# A nanobody against a periplasmic heavy metal sensor, mutant by mutant

Our target is a periplasmic heavy metal sensor from Prevotellaceae.

Target sequence: MKKSLLTLLFAFAAISMVAHPPHKFDPEQFQAELEKFITAEVSLSQAESAAFFPVYRELRKKQRNIFKQIKHYKHVNPTDNKAAAEAIKQQDKLELEMKELLKDYHNKFMTLLPATTVFQILKAEDKFHRQLFKGKK

Starting nanobody, numbered sequentially along the chain: QLQLVESGGGLVQAGGSLRLSCTASGRANAMGWFRQGPGKEREFVALILVFFGDTYYADSVKGRFTISRDNAKNTLYLQMNSLKSEDTAVYYCAAIRYFSALGRTVYYWGKGTRVTVSS

Modelled complex:
């Protein structure tokens, strides 16, 4: 459970955390750099890009919203058992929401692109995250 | 060969409304609207995933435009409200068809319908 939660948060939160420098973060600039990287890495055609990225941006927007809510619960410090149990319940609910969101959008991507192309996009995302985590740009 | 025929374009005053239609000759996995303004590149406007029913919009048209589809007529619609001069463009219907046996995605385009928004 903890490893699965940390792995999911790490995969998506690490992209957000690496892209959040101590004094300033531009989510639109980060998204633009990610889309440019994916396009080049996967060799998406102009038509593929035009159809895919509107859907992809909506996923990322929803992911950022869920991450913001999860981040909130990392900073609460409840002192009584009922409050602590409720905080745990809410965090678990948000983690499940994230997994369901990803599953739903992966299926939508596969209506626009071949599954092999979608798989390569997911690998490109991971590669982008690893490069930014290492500080390479 | 999937054919797409747009209609409903015309001249309309700013603040007005217009409804575009696009009839498709065959099935598609997704359908959408793109537009090309004078001296500009073709840009995304709206998309509907046929089986999922989900809709997606460019930020510039959210809240003003609504994409919908009539399955019985195999017809795609774009309801455009609160029109602005920046909405002036040729509007193209697009269809995306995935051929699973071939592992290919094919994109089809209509000839376009002109929308002019006057002030």
């Amino acid at each position: 459970m903890k490893k699965s939660l940390l792995t999911l948060l790490f995969a998506f939160a690490a992209i957000s955390m690496v892209a959040h420098p101590p004094h300033k973060f531009d989510p639109e600039q980060f998204q633009a750099e990610l889309e440019k990287f994916i396009t080049a890495e996967v060799s998406l055609s102009q038509a593929e890009s035009a159809a895919f990225f509107p859907v992809y941006r909506e996923l990322r927007k929803k992911q950022r919203n869920i991450f913001k809510q999860i981040k909130h619960y990392k900073h609460v410090n409840p002192t009584d058992n009922k409050a602590a149990a409720e905080a745990i319940k809410q965090q678990d609910k948000l983690e499940l929401e994230m997994k369901e969101l990803l599953k739903d959008y992966h299926n939508k991507f596969m209506t626009l692109l071949p599954a092999t192309t979608v798989f390569q996009i997911l690998k490109a995302e991971d590669k982008f995250h690893r490069q930014l985590f290492k500080g390479k740009k | 060969q999937l054919q797409l025929v747009e209609s409903g374009g015309g001249l309309v005053q700013a603040g007005g409304s217009l409804r575009l239609s696009c009839t498709a000759s065959g099935r598609a996995n997704a359908m959408g609207w793109f537009r090309q303004g004078p001296g500009k590149e073709r840009e995304f406007v709206a998309l509907i995933l046929v089986f999922f029913g989900d809709t997606y919009y460019a930020d510039s048209v959210k809240g003003r435009f609504t994409i919908s589809r009539d399955n019985a007529k195999n017809t795609l619609y774009l309801q455009m409200n609160s029109l602005k001069s920046e909405d002036t463009a040729v509007y193209y219907c697009a269809a995306i068809r995935y051929f699973s046996a071939l592992g290919r995605t094919v994109y089809y385009w209509g000839k376009g319908t002109r929308v002019t928004v006057s002030s």

The structures and binding outcomes we discuss are all computer predictions, and none has been measured.

## D54L

We take the starting nanobody as our template and make D54L, which is predicted to be very harmful. In the template, binder Asp54 lies against target Lys108 and forms a salt bridge with it. Leucine is about the same size but has no charge, and the mutant cannot be placed on the target with confidence. We can infer that nonpolar contact is a poor substitute for the charge pair. The template keeps Asp54.

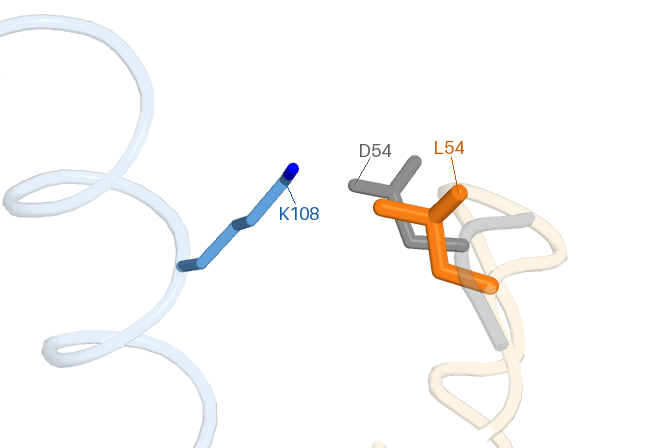
D54L is shown beside target Lys108, with the old side chain in gray, the new one in orange and the target in blue. Here and below, any dashes link polar atoms that lie close in one sampled model; the text follows the consensus of the predictions, so the two can differ.

## L49K

With L49K, computed binding goes down sharply. Binder Leu49 rests on target Lys108 and Leu112, where it can meet the hydrocarbon parts of both side chains. We have no reliable structure for the mutant, but a lysine here would bring a positive charge into a greasy contact, next to another positive charge. That is a plausible cause of the loss, and we leave the template as it is.

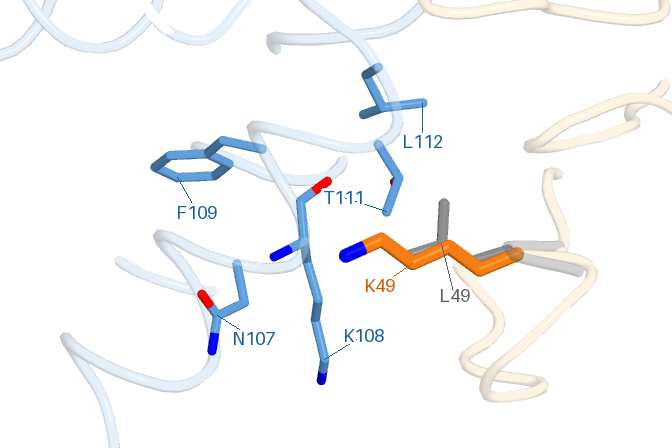
L49K is laid onto the template's pose, near target Asn107, Lys108, Phe109, Thr111 and Leu112.

## D54F/I96L/Y107F

The triple mutant D54F/I96L/Y107F is predicted to destabilize the complex severely. In the template, binder Ile96 only grazes target Ala51 and Leu112, while binder Tyr107 sits against target Ala47 and Glu48 and hydrogen-bonds to the Leu112 backbone. The mutant lacks both the tyrosine hydroxyl and the Asp54 charge, and its placement is uncertain. Given D54L, the missing salt bridge is a natural suspect, but we cannot separate the three mutations. None is kept.

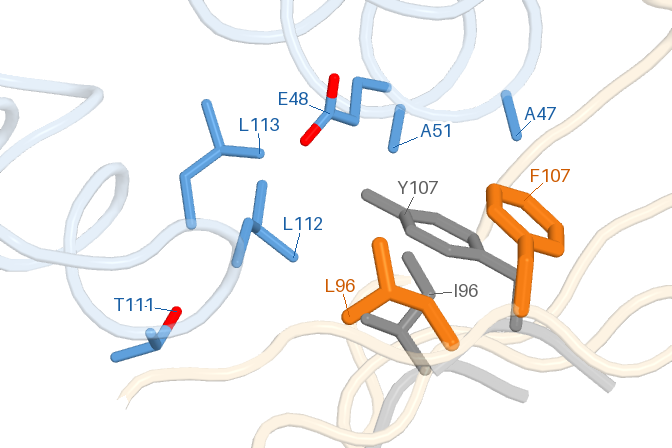
Y107F and I96L are shown with target Ala47, Glu48, Ala51, Thr111, Leu112 and Leu113.

## L49D

Next comes L49D, and it is predicted to be very harmful. You might expect an aspartate to pair with target Lys108, yet no convincing bound arrangement emerges. Both a positive and a negative charge have now fared badly in place of binder Leu49. This suggests that what matters is nonpolar contact with target Leu112 and the stem of Lys108, and the leucine stays.

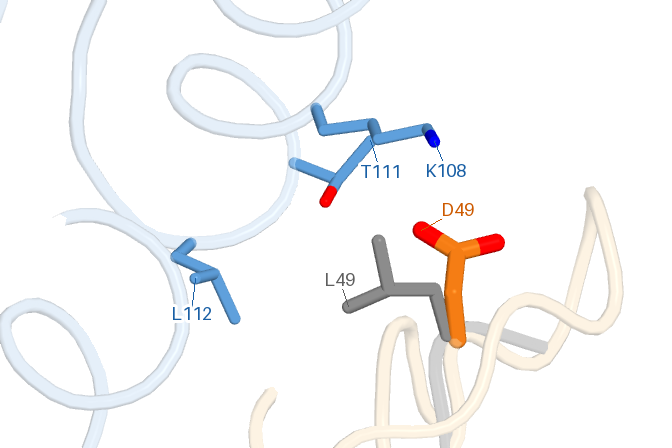
L49D is superimposed on the template's pose, beside target Lys108, Thr111 and Leu112.

## D54E

When we make D54E, computed binding goes down. Glutamate retains the charge that binder Asp54 offers to target Lys108, and the loss is smaller than with leucine. It is also one methylene longer, however, and the mutant has no dependable pose. The likely lesson is that this salt bridge depends on reach as well as charge. We stay with aspartate.

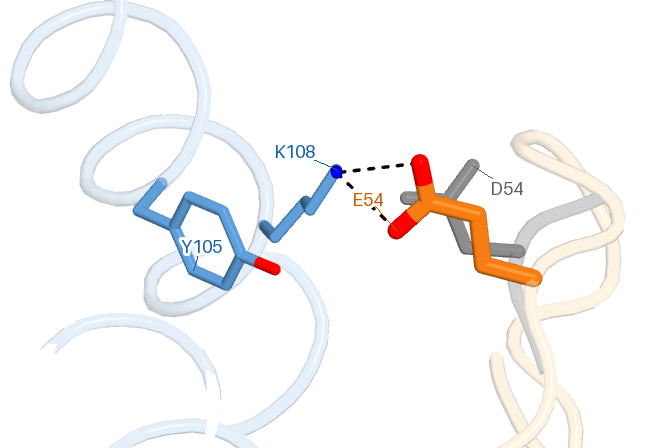
D54E is shown with target Tyr105 and Lys108.

## Y56I

Y56I is predicted to destabilize the complex. Binder Tyr56 spreads across target Val55, Glu58 and Tyr105, touching two helical stretches that are far apart in sequence. Isoleucine is hydrophobic, but it is shorter, branched and has no polar tip. Its contacts are unresolved, so we can only infer that it covers this mixed surface less well than the ring does. The template is unchanged.

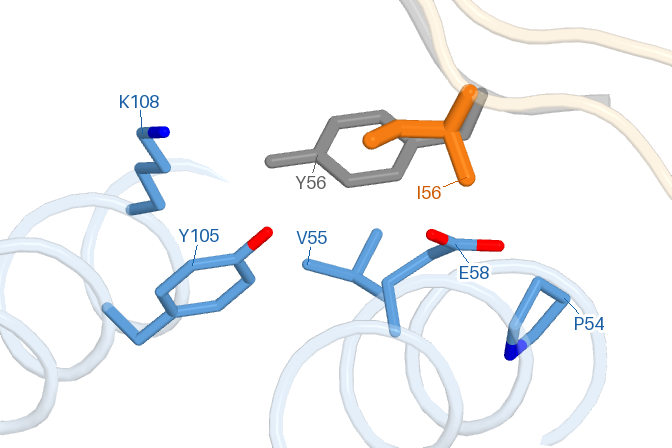
Y56I is shown among target Pro54, Val55, Glu58, Tyr105 and Lys108.

## L47F/Y56E/G103M

Now consider L47F/Y56E/G103M, a combination predicted to be harmful. In the template, binder Leu47 leans on target Leu112, and binder Gly103 just brushes target Pro114. Phenylalanine may crowd the first of these contacts, while glutamate in place of binder Tyr56 would remove the ring and put a negative charge near target Glu58. With three changes and no trustworthy pose, we cannot assign the blame, and we carry none forward.

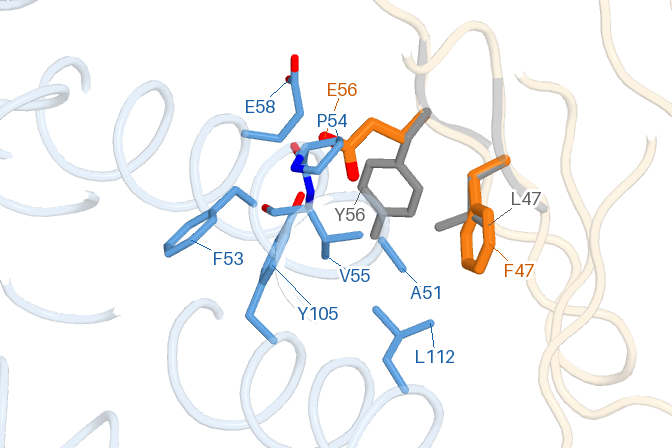
Y56E and L47F are laid onto the template's pose, with target residues including Pro54, Val55, Glu58, Tyr105 and Leu112.

## L49V/Y56K/Y98H

For L49V/Y56K/Y98H, computed binding goes down a long way. Valine shortens the binder side chain that reaches target Lys108 and Leu112, lysine replaces the Tyr56 ring with a flexible charged chain, and histidine alters the contact that binder Tyr98 makes with target Pro114. Where this mutant would sit is unclear. It may lose packing at several points at once, and we set it aside.

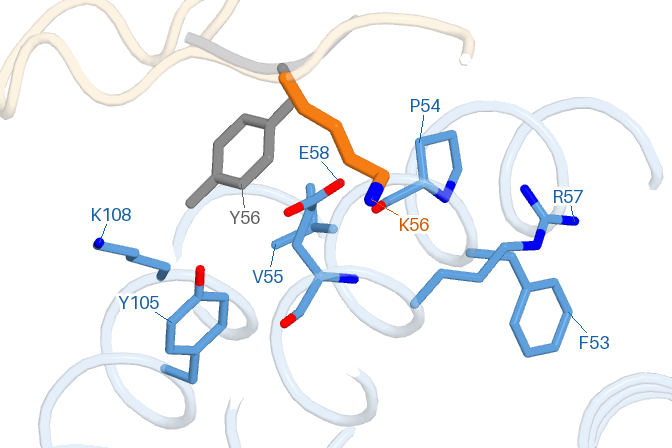
Y56K is overlaid on the template's pose, near target residues including Val55, Arg57, Glu58, Tyr105 and Lys108.

## A30F/L47Y/Y56L

A30F/L47Y/Y56L is predicted to destabilize the complex greatly. Binder Ala30 and Leu47 both meet target Leu112 in the template, the alanine only lightly. Two new aromatic rings could overfill that space, although we have no firm structure to check this against. Notice also that every mutant so far that lacks Tyr56 has lost ground. We keep the same template.

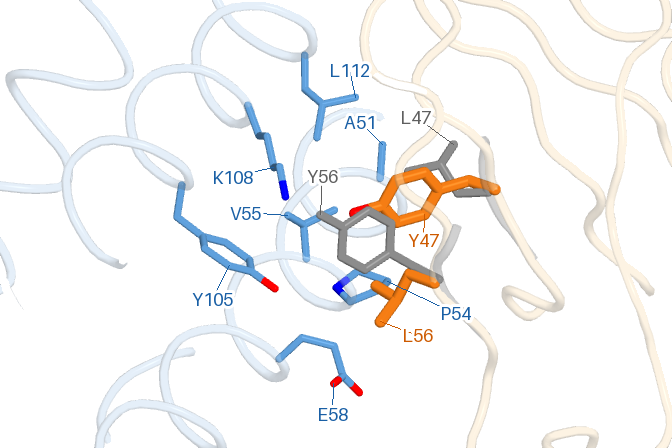
Y56L and L47Y are placed on the template's pose, with target residues including Val55, Glu58, Tyr105 and Leu112.

## Y98V

We turn to Y98V, which is predicted to be very helpful. Binder Tyr98 contacts target Pro114, whereas valine nestles against Thr111, Leu112, Leu113 and Pro114, where a target helix runs into a loop. Elsewhere, binder Asn29 gains a contact with target Thr111, and binder Tyr107 loses its hydrogen bond to the target Leu112 backbone.

So the smaller side chain touches more of the target. A reasonable reading is that compact valine lets the nanobody settle against the end of the helix in a way that the bulky ring does not. This mutant becomes our template.

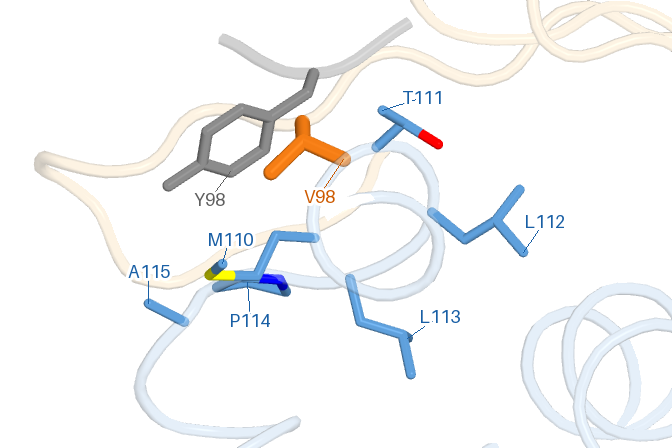
Y98V is shown against the target stretch from Met110 to Ala115.

## V50I

On this template, V50I is predicted to be harmless, with no real gain either. Neither valine nor isoleucine at binder position 50 makes a persistent contact with the target. Although it is next in sequence to the sensitive Leu49, the extra carbon apparently has nothing to engage. We keep Val50.

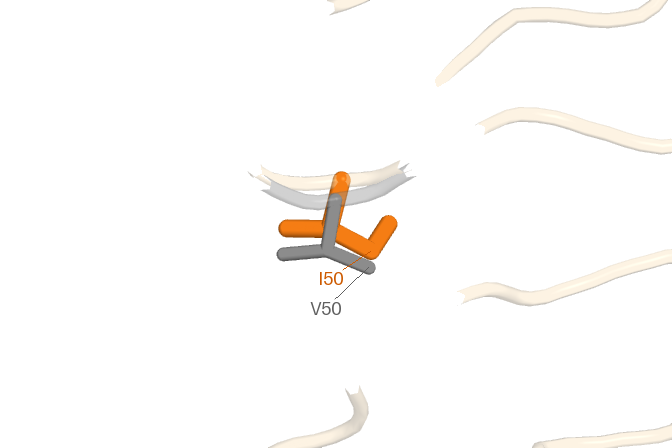
V50I is shown with no target residue close enough to be drawn.

## G103M

G103M on its own leaves computed binding about where it is. Binder Gly103 skims target Pro114, and methionine reaches out to target Thr116. A new contact need not bring a benefit, perhaps because holding a flexible chain still has a cost. The result also points toward L47F or Y56E as the trouble in the earlier triple mutant, though the template has changed since then. Gly103 stays.

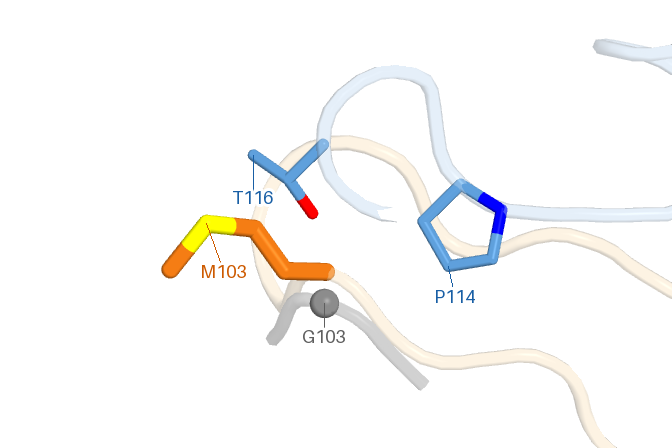
G103M is shown with target Pro114 and Thr116.

## S100Q

S100Q is predicted to stabilize the complex. Binder Ser100 has no lasting contact with the target. Glutamine lies against target Pro114 and hydrogen-bonds to the backbone of Met110, Leu113 and Ala115. Where a helix ends, backbone groups are often left without partners, and the longer amide side chain seems able to reach them where serine cannot. S100Q joins Y98V in the template.

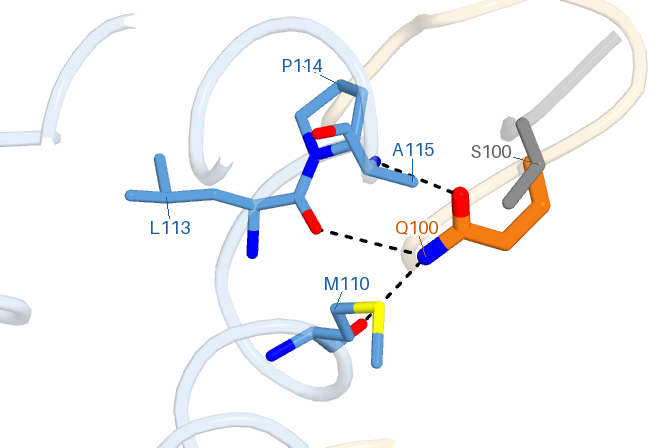
S100Q is shown with target Met110, Leu113, Pro114 and Ala115.

## N29D

With N29D, computed binding is essentially unchanged. Asparagine and aspartate have nearly the same shape, and either one at binder position 29 rests on target Thr111, so this contact appears indifferent to the added charge. Binder Ile96 also settles onto target Leu112, without evident benefit. The template keeps Asn29.

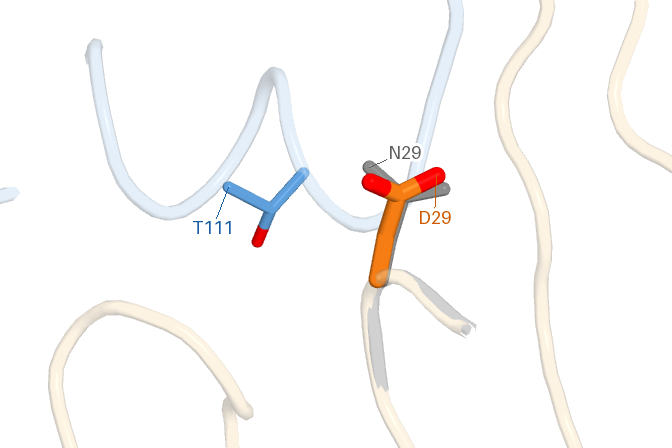
N29D is shown beside target Thr111.

## N29D/F51A/Y107F

For N29D/F51A/Y107F, computed binding goes up. Binder Asp29 maintains the contact with target Thr111, and binder position 51 has no consistent target contact as either phenylalanine or alanine. Binder Phe107 keeps the tyrosine's contacts with target Ala47 and Glu48 and adds target Ala51. Meanwhile, binder Gln100 gives up its hydrogen bond to the target Leu113 backbone.

A less polar ring may suit this alanine-rich helix face, but no mutant isolates Y107F, and it also appeared in the very harmful combination with D54F and I96L. N29D alone makes little difference, and F51A could act indirectly through loop shape. The credit therefore goes to the set, and we carry all three forward.

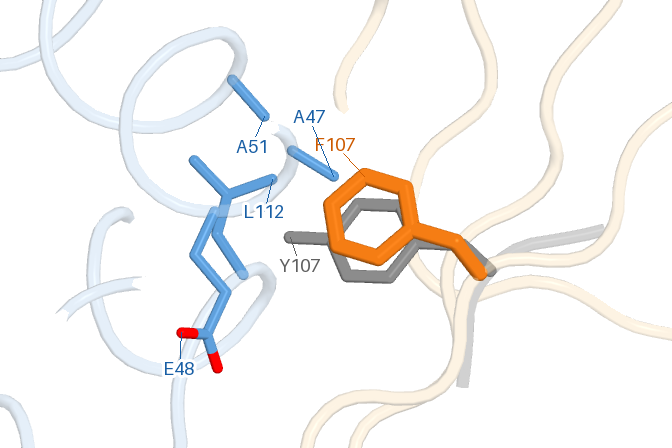
Y107F is shown with target Ala47, Glu48, Ala51 and Leu112.

## N29D/F51A/Y98V/S100Q/Y107F

The best design of the series carries N29D/F51A/Y98V/S100Q/Y107F. Its predicted binding is far better than that of the starting nanobody, and its interface is modelled with confidence.

Final sequence: QLQLVESGGGLVQAGGSLRLSCTASGRADAMGWFRQGPGKEREFVALILVAFGDTYYADSVKGRFTISRDNAKNTLYLQMNSLKSEDTAVYYCAAIRVFQALGRTVFYWGKGTRVTVSS

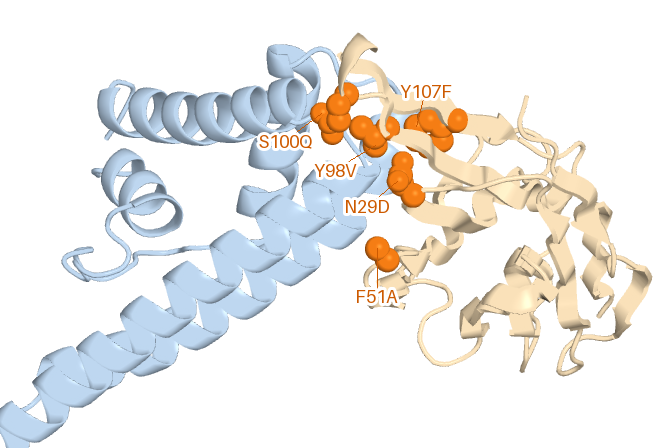
The whole final complex is shown with the target in pale blue, the binder in pale orange and the side chains that differ from the start as orange spheres.

So what does this target want from a binder? The predictions favor a nonpolar cluster around target Leu112, supplied by binder Leu47, Leu49, Ile96 and Val98, with compact valine much preferred to tyrosine at position 98. Beside it, they favor a short acid, binder Asp54, paired with target Lys108, and a broad ring, binder Tyr56, over target Pro54, Val55 and Glu58. At the target's loop they favor a polar side chain with reach: in the final complex, binder Gln100 touches target Pro114 and hydrogen-bonds to the Ala115 backbone.

Binder Phe34, Phe44, Phe52 and Phe107 add aromatic contacts along the target's helices, binder Lys62 pairs with target Glu58, and binder Thr105 hydrogen-bonds to the target Leu112 backbone, although no single mutant tests these positions.

The predictions argue against a charge of either sign at binder position 49, against lengthening or neutralizing Asp54, and against giving up the ring of Tyr56. Larger rings at positions 30 and 47 are also suspect, though we see them only in combination with other mutations.